Engineer: The starting design is a 69-residue helical minibinder against bacterial S-ribosylhomocysteine lyase.

Target: MANVESFDLDHTKVQAPYVRLAGVKTTPRGDQISKYDLRLLQPNRGAIEPAALHTLEHLLAGYLRDHLQNVVDVSPMGCRTGLYLAVIGEPDEEGVLQAFEAALRDTATHDRPIPGVSELECGNYRDHDLQAARQYARDALTQGLKVQKTILLQR

Starting design: SDEFLEELVDFVEQLRDKDLSEERRRELYERFVENEDGEIYLEVLEFIFEGTENRRAFDEFMERMNELS

Structure prediction before any mutation:
Amino acid sequence: MANVESFDLDHTKVQAPYVRLAGVKTTPRGDQISKYDLRLLQPNRGAIEPAALHTLEHLLAGYLRDHLQNVVDVSPMGCRTGLYLAVIGEPDEEGVLQAFEAALRDTATHDRPIPGVSELECGNYRDHDLQAARQYARDALTQGLKVQKTILLQR
Amino acid sequence: SDEFLEELVDFVEQLRDKDLSEERRRELYERFVENEDGEIYLEVLEFIFEGTENRRAFDEFMERMNELS
Repeated sequence: MANVESFDLDHTKVQAPYVRLAGVKTTPRGDQISKYDLRLLQPNRGAIEPAALHTLEHLLAGYLRDHLQNVVDVSPMGCRTGLYLAVIGEPDEEGVLQAFEAALRDTATHDRPIPGVSELECGNYRDHDLQAARQYARDALTQGLKVQKTILLQR
Repeated sequence: SDEFLEELVDFVEQLRDKDLSEERRRELYERFVENEDGEIYLEVLEFIFEGTENRRAFDEFMERMNELS
């Protein structure tokens, strides 16, 4: 069975919201792909509603790309407490934190239609909540984000 | 490097699409099966999708690919 990285994290010892380097994969060609845990809610204390999370996904897909190069993917976590960011290379964690903060500020002030929301572009185009997504972004900024180091479960 | 990024992004977008046509899905299978780098892409995609809401779509794609000859 492949090792699931998030199963090794001690979720009781992190302080959301944060950015955490979740892993780095290097291909035989020397390309590096880095994956970041962009956490908005304290684990095991609640979840972002599906509509709000779907809106956050669409907004952050664009806004993170405004502040970072080589973004491959921005996808909600299955636990709905944050998103994963995948990038080519290994950007500095502080740089990723600054980009996430900037993208959250852009999200919090977004006053246009949600990008990619139409019958043609989205499989569930009515399942969005902009006001809630903006509130989650504002709440994270008010609490203050930090770089979180991985704290492994002790076994 | 730029080609790797562009192709990887394309794979991610295609594999996330619930409404992917059967012909497009077959084209993706061929890209992975017949491409000498296909296994590299699959390992990277698994890494990217792990823990995300899209992991199931990736797993279903892998099951279908293993069923085709």

How does it sit?

Analyst: Its first and third helices lie across target strands bearing I33, K35, V72, D73 and I88. The loop after the third helix runs beside target residues S75 to G78. Every structure and outcome here is computed, not measured.

Engineer: If we make L8E and G51D in the binder, do we lose affinity?

Analyst: Yes, predicted affinity falls sharply. Position 8, in the first helix, loses its nonpolar contact with the target's V72. In the loop, D51 keeps the backbone hydrogen bond to target G78 and adds bonds to S6 and Y84, evidently without compensating. Either edit could be responsible.

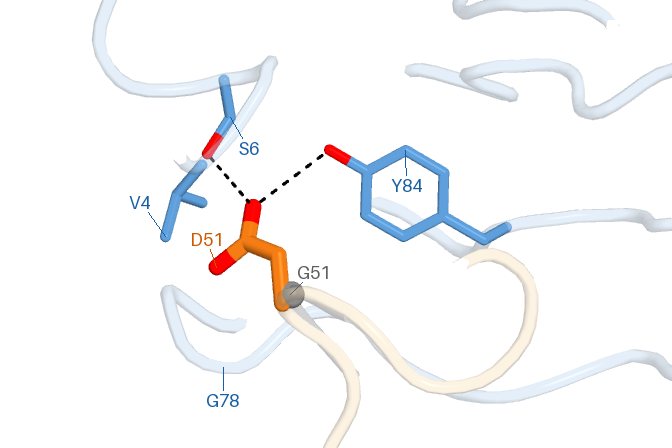
G51D near target V4, S6, G78 and Y84, with the old side chain gray, the new one orange and target residues blue. Here and below, any dashes link polar atoms that lie close in one sampled model; a bond that most other predictions lack is treated as absent in the text.

Engineer: Does T52K reduce binding to the target?

Analyst: Yes, it greatly reduces predicted binding. The loop threonine rests against target S75 and Y84. Lysine gains a salt bridge to target D73, but the binder's I48 loses contact with D73, and its N54 stops bonding to S75. The long side chain probably disturbs its neighbours.

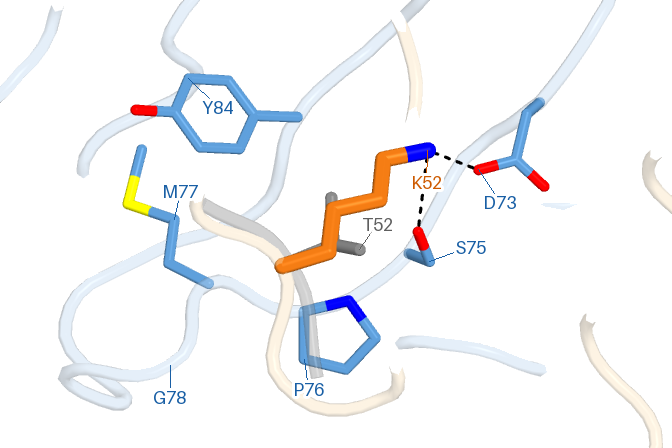
T52K with target D73, S75 and Y84.

Engineer: Might the F49L, G51L variant be expected to bind more poorly?

Analyst: Yes, much poorer binding is expected. Position 49, ending the third helix, only grazes the target either way. L51 adds contacts with target V4 and S6. The loop may need glycine's backbone freedom, or F49 may support the binder's fold.

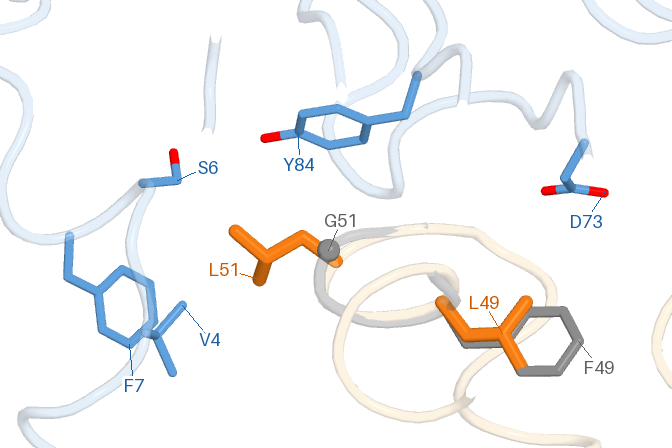
G51L and F49L with target V4, S6, D73 and Y84.

Engineer: Does the N54Y variant lose affinity?

Analyst: No, it gains predicted affinity and becomes the parent sequence. In the fourth helix, asparagine hydrogen-bonds to target S75. Tyrosine instead lies against S75 and E57 and hydrogen-bonds to E57. A broad ring with a polar tip seems to suit this polar patch.

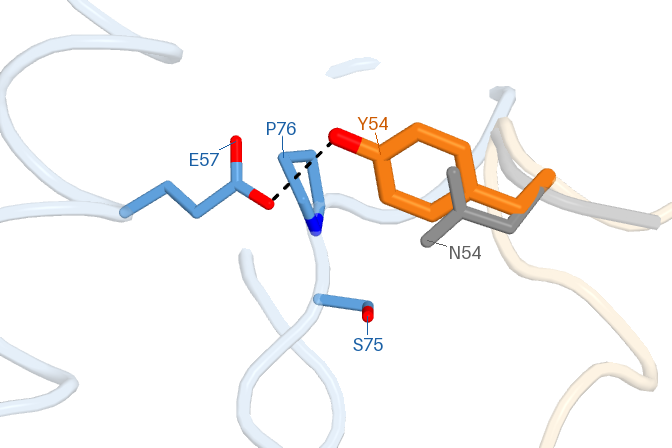
N54Y with target E57, S75 and P76.

Engineer: True or false: G51I with E53T would boost affinity.

Analyst: False; predicted affinity drops steeply. T53 keeps the backbone bond to target P76 and removes a like charge near target E57, which ought to help. I51 reaches target V4 and S6, but binder L5 and V9 lose V72. Every replacement of G51 so far accompanies a large loss, which implicates it, though always alongside another edit.

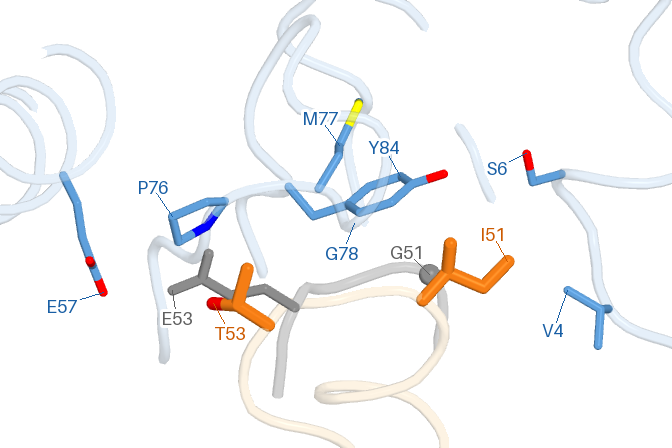
G51I and E53T with target V4, S6, E57 and P76.

Engineer: Do L8N and F47D bring about stronger binding than the parent sequence's?

Analyst: No, predicted binding is far weaker, and the variant has no reliable placement, so its contacts are unknown. In the parent sequence, L8 covers target V72, while F47, in the third helix, spreads over G23, V24, K25, I33 and K35. Small polar replacements probably forfeit that burial.

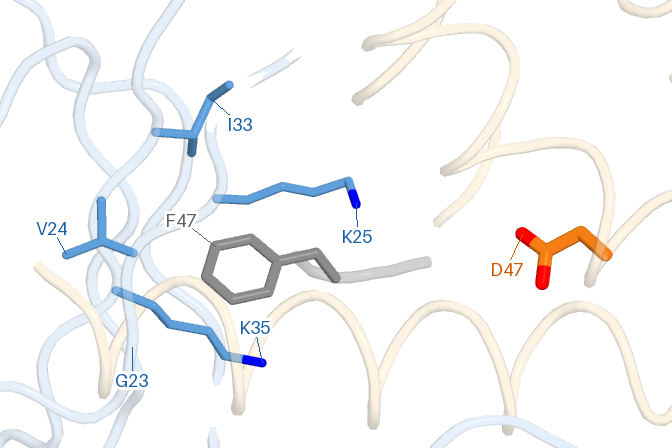
F47D, laid onto the earlier design's pose, with target G23, V24, K25, I33 and K35.

Engineer: If we make T52S, do we lose affinity?

Analyst: No, predicted affinity is kept, and the parent sequence stands. Serine only brushes target S75 and Y84, where threonine sits snugly. Given the lysine result, small size seems to matter more than threonine's methyl group.

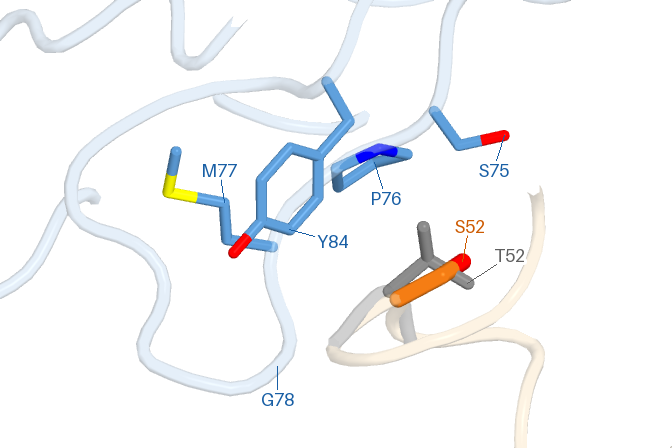
T52S with target S75, P76, G78 and Y84.

Engineer: Does L5R reduce binding?

Analyst: No, modelled binding holds, without a gain worth keeping. In the first helix, leucine touches target N70, V72 and I88. Arginine gives up V72 but keeps the others and hydrogen-bonds to N70, apparently an even trade.

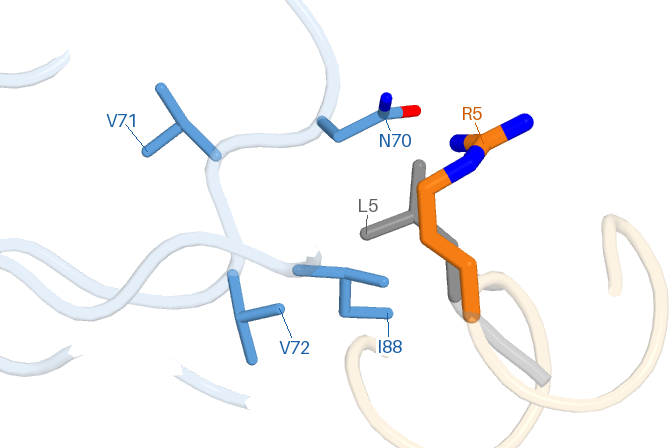
L5R with target N70, V72 and I88.

Engineer: Might the K18P variant be expected to bind more poorly?

Analyst: No; binding should be similar. Neither residue makes a lasting target contact from this loop, which seems to accommodate proline. The parent sequence stays.

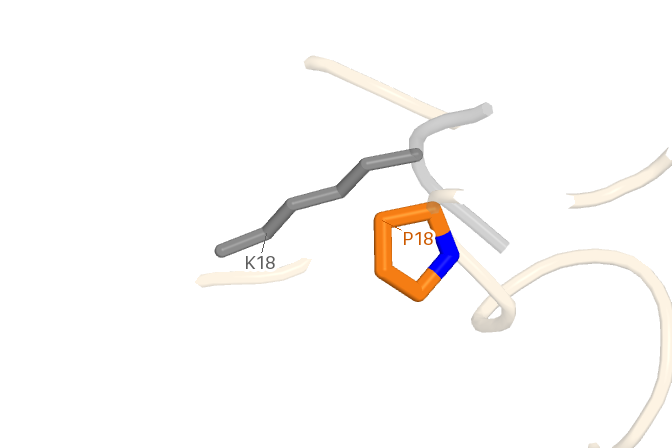
K18P, with no target residue close enough to draw.

Engineer: Does the V12T, R16K variant lose affinity?

Analyst: No, it gains predicted affinity, and both edits enter the parent sequence. In the first helix, T12 touches target D73 as valine does. K16 retains arginine's salt bridges to target E57 and D73, and adds hydrogen bonds to S75 and the V74 backbone. Lysine's compact tip may fit better, though threonine beside an aspartate could also contribute.

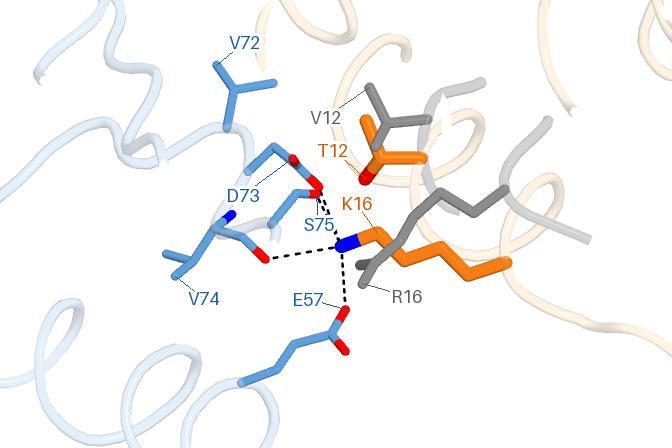
R16K and V12T with target E57, D73, V74 and S75.

Engineer: True or false: V9N with Y54L would boost affinity.

Analyst: False; predicted affinity goes down. N9, in the first helix, stays against target V72 and gains a hydrogen bond to R65. L54 loses tyrosine's hold on target E57 and merely skims S75, to which binder K16 no longer bonds. Losing tyrosine is the likelier cause, given its earlier benefit.

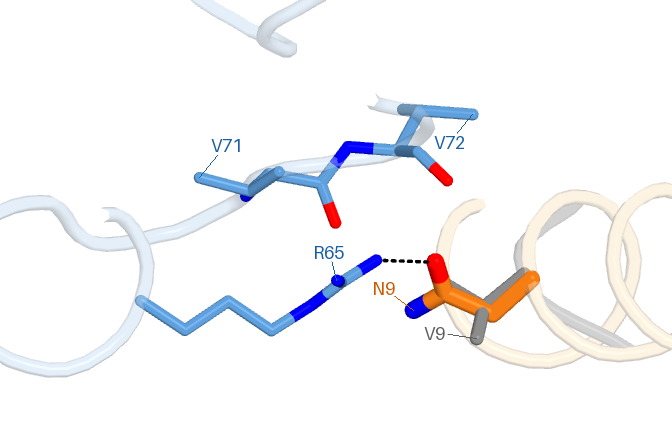
V9N with target R65, V71 and V72.

Engineer: Do K18P and E53M bring about stronger binding?

Analyst: No; predicted binding matches the parent sequence, which stays. Position 18 loses only a glancing touch on target N124. M53 keeps the backbone bond and contact with target P76. Removing the like charge near target E57 brings no evident benefit.

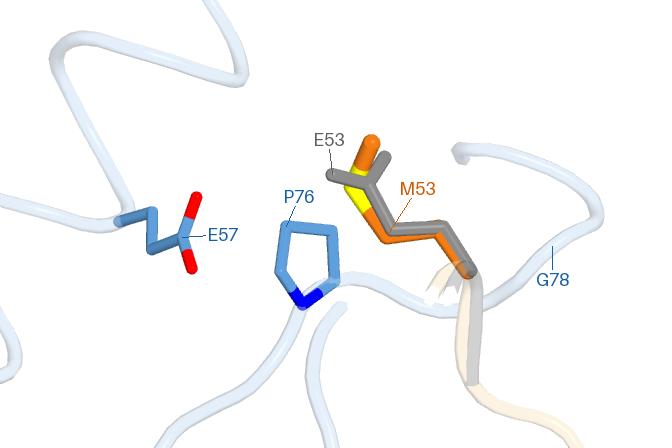
E53M with target E57, P76 and G78.

Engineer: If we make E30R and E36P, do we lose affinity?

Analyst: No, predicted affinity is level, so neither is adopted. Position 30, in the second helix, and position 36, in the following loop, stay off the interface, which probably explains the tolerance.

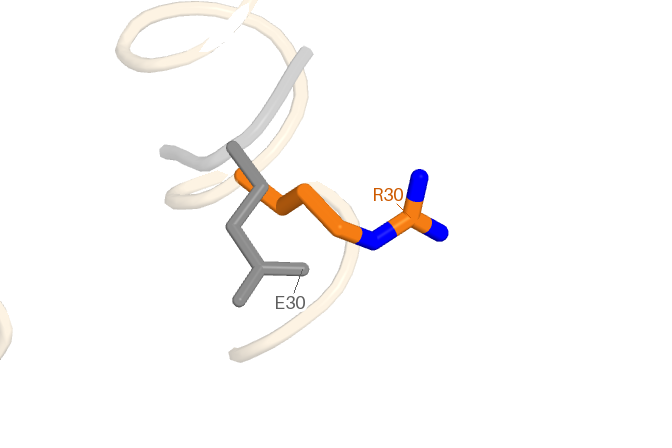
E30R, with no target residue close enough to draw.

Engineer: Does T52S with E53M reduce binding?

Analyst: No, computed binding holds. S52 again loosens contact with target S75 and Y84, while M53 keeps P76 and reaches R80. With no net gain, the parent sequence remains.

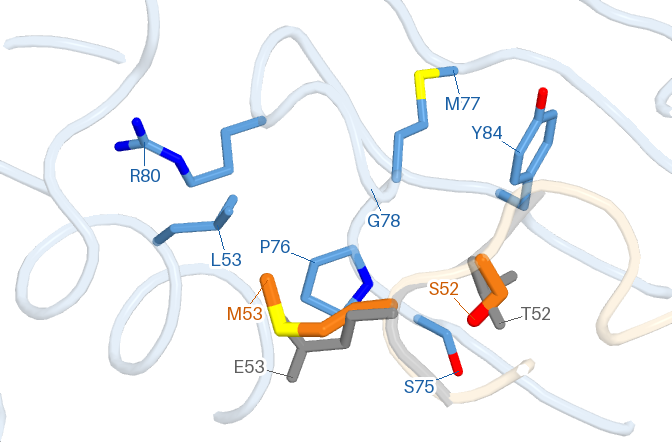
E53M and T52S with target S75, P76, R80 and Y84.

Engineer: Might the V9I, I48F variant be expected to bind more poorly?

Analyst: Yes, poorer binding is expected. I9 meets target V72 as valine does. In the third helix, F48 keeps the backbone bond to target K35 but swaps D73 for I33, which binder F4 loses. The ring may crowd this patch, though the edits aren't separated.

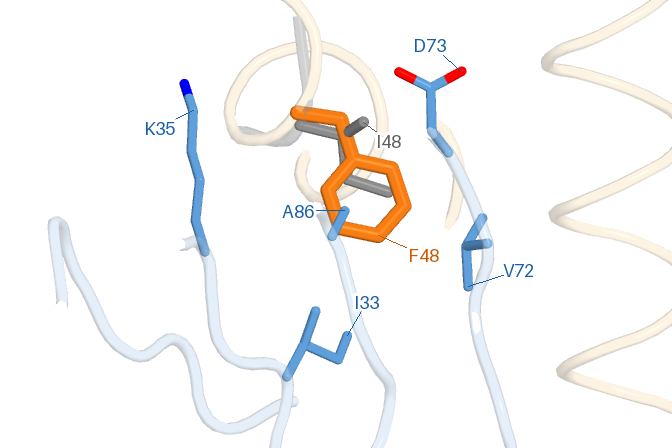
I48F with target I33, K35, V72, D73 and A86.

Engineer: Does the L8G variant lose affinity?

Analyst: Yes, predicted affinity is lost. Glycine scarcely reaches target V72, and binder L5 loses it too, although T12 gains a bond to its backbone. Glycine may also destabilize the helix. Together with the glutamate and asparagine variants, this suggests position 8 needs nonpolar bulk.

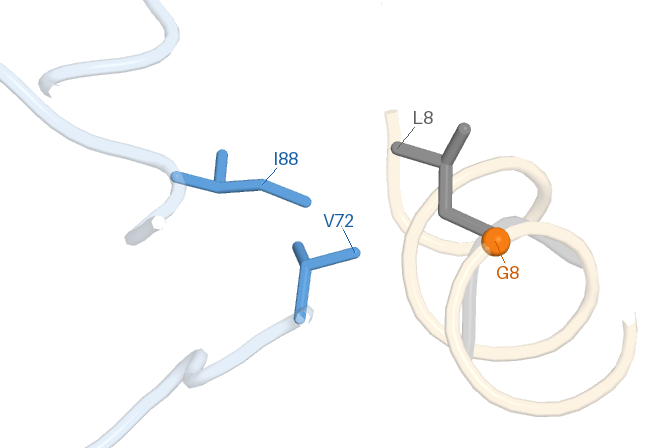
L8G with target V72 and I88.

Engineer: Which design comes out best?

Analyst: The one carrying V12T, R16K and N54Y, predicted to bind better than the start, with a confidently modelled interface.

Final design: SDEFLEELVDFTEQLKDKDLSEERRRELYERFVENEDGEIYLEVLEFIFEGTEYRRAFDEFMERMNELS

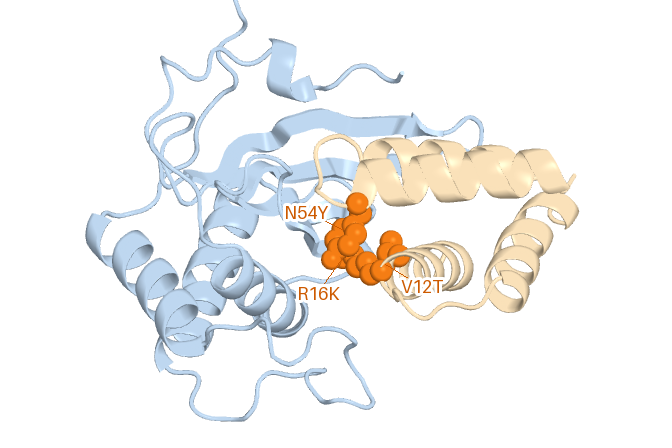
The whole final complex, target pale blue and binder pale orange, with side chains that differ from the start as orange spheres.

Engineer: What does this target want from a binder?

Analyst: The predictions favor nonpolar cover for the target's strands: binder F4, L8, V9, V44, F47 and I48 over I33, V72, A86 and I88. Of these, only L8 is tested alone. At the polar patch around target E57, D73 and S75, they favor tyrosine at 54, and lysine at 16 paired with threonine at 12.

The binder's loop bonds through its backbone to target P76 and G78, and fares best with glycine at 51 and a small residue at 52. Positions 5, 18, 30, 36 and 53 tolerate some change.

The predictions argue against lysine at 52 and, less certainly, against replacing G51, putting a charge at 47 or a ring at 48. An added salt bridge or hydrogen bond is no guarantee of better predicted binding when neighbouring contacts are lost.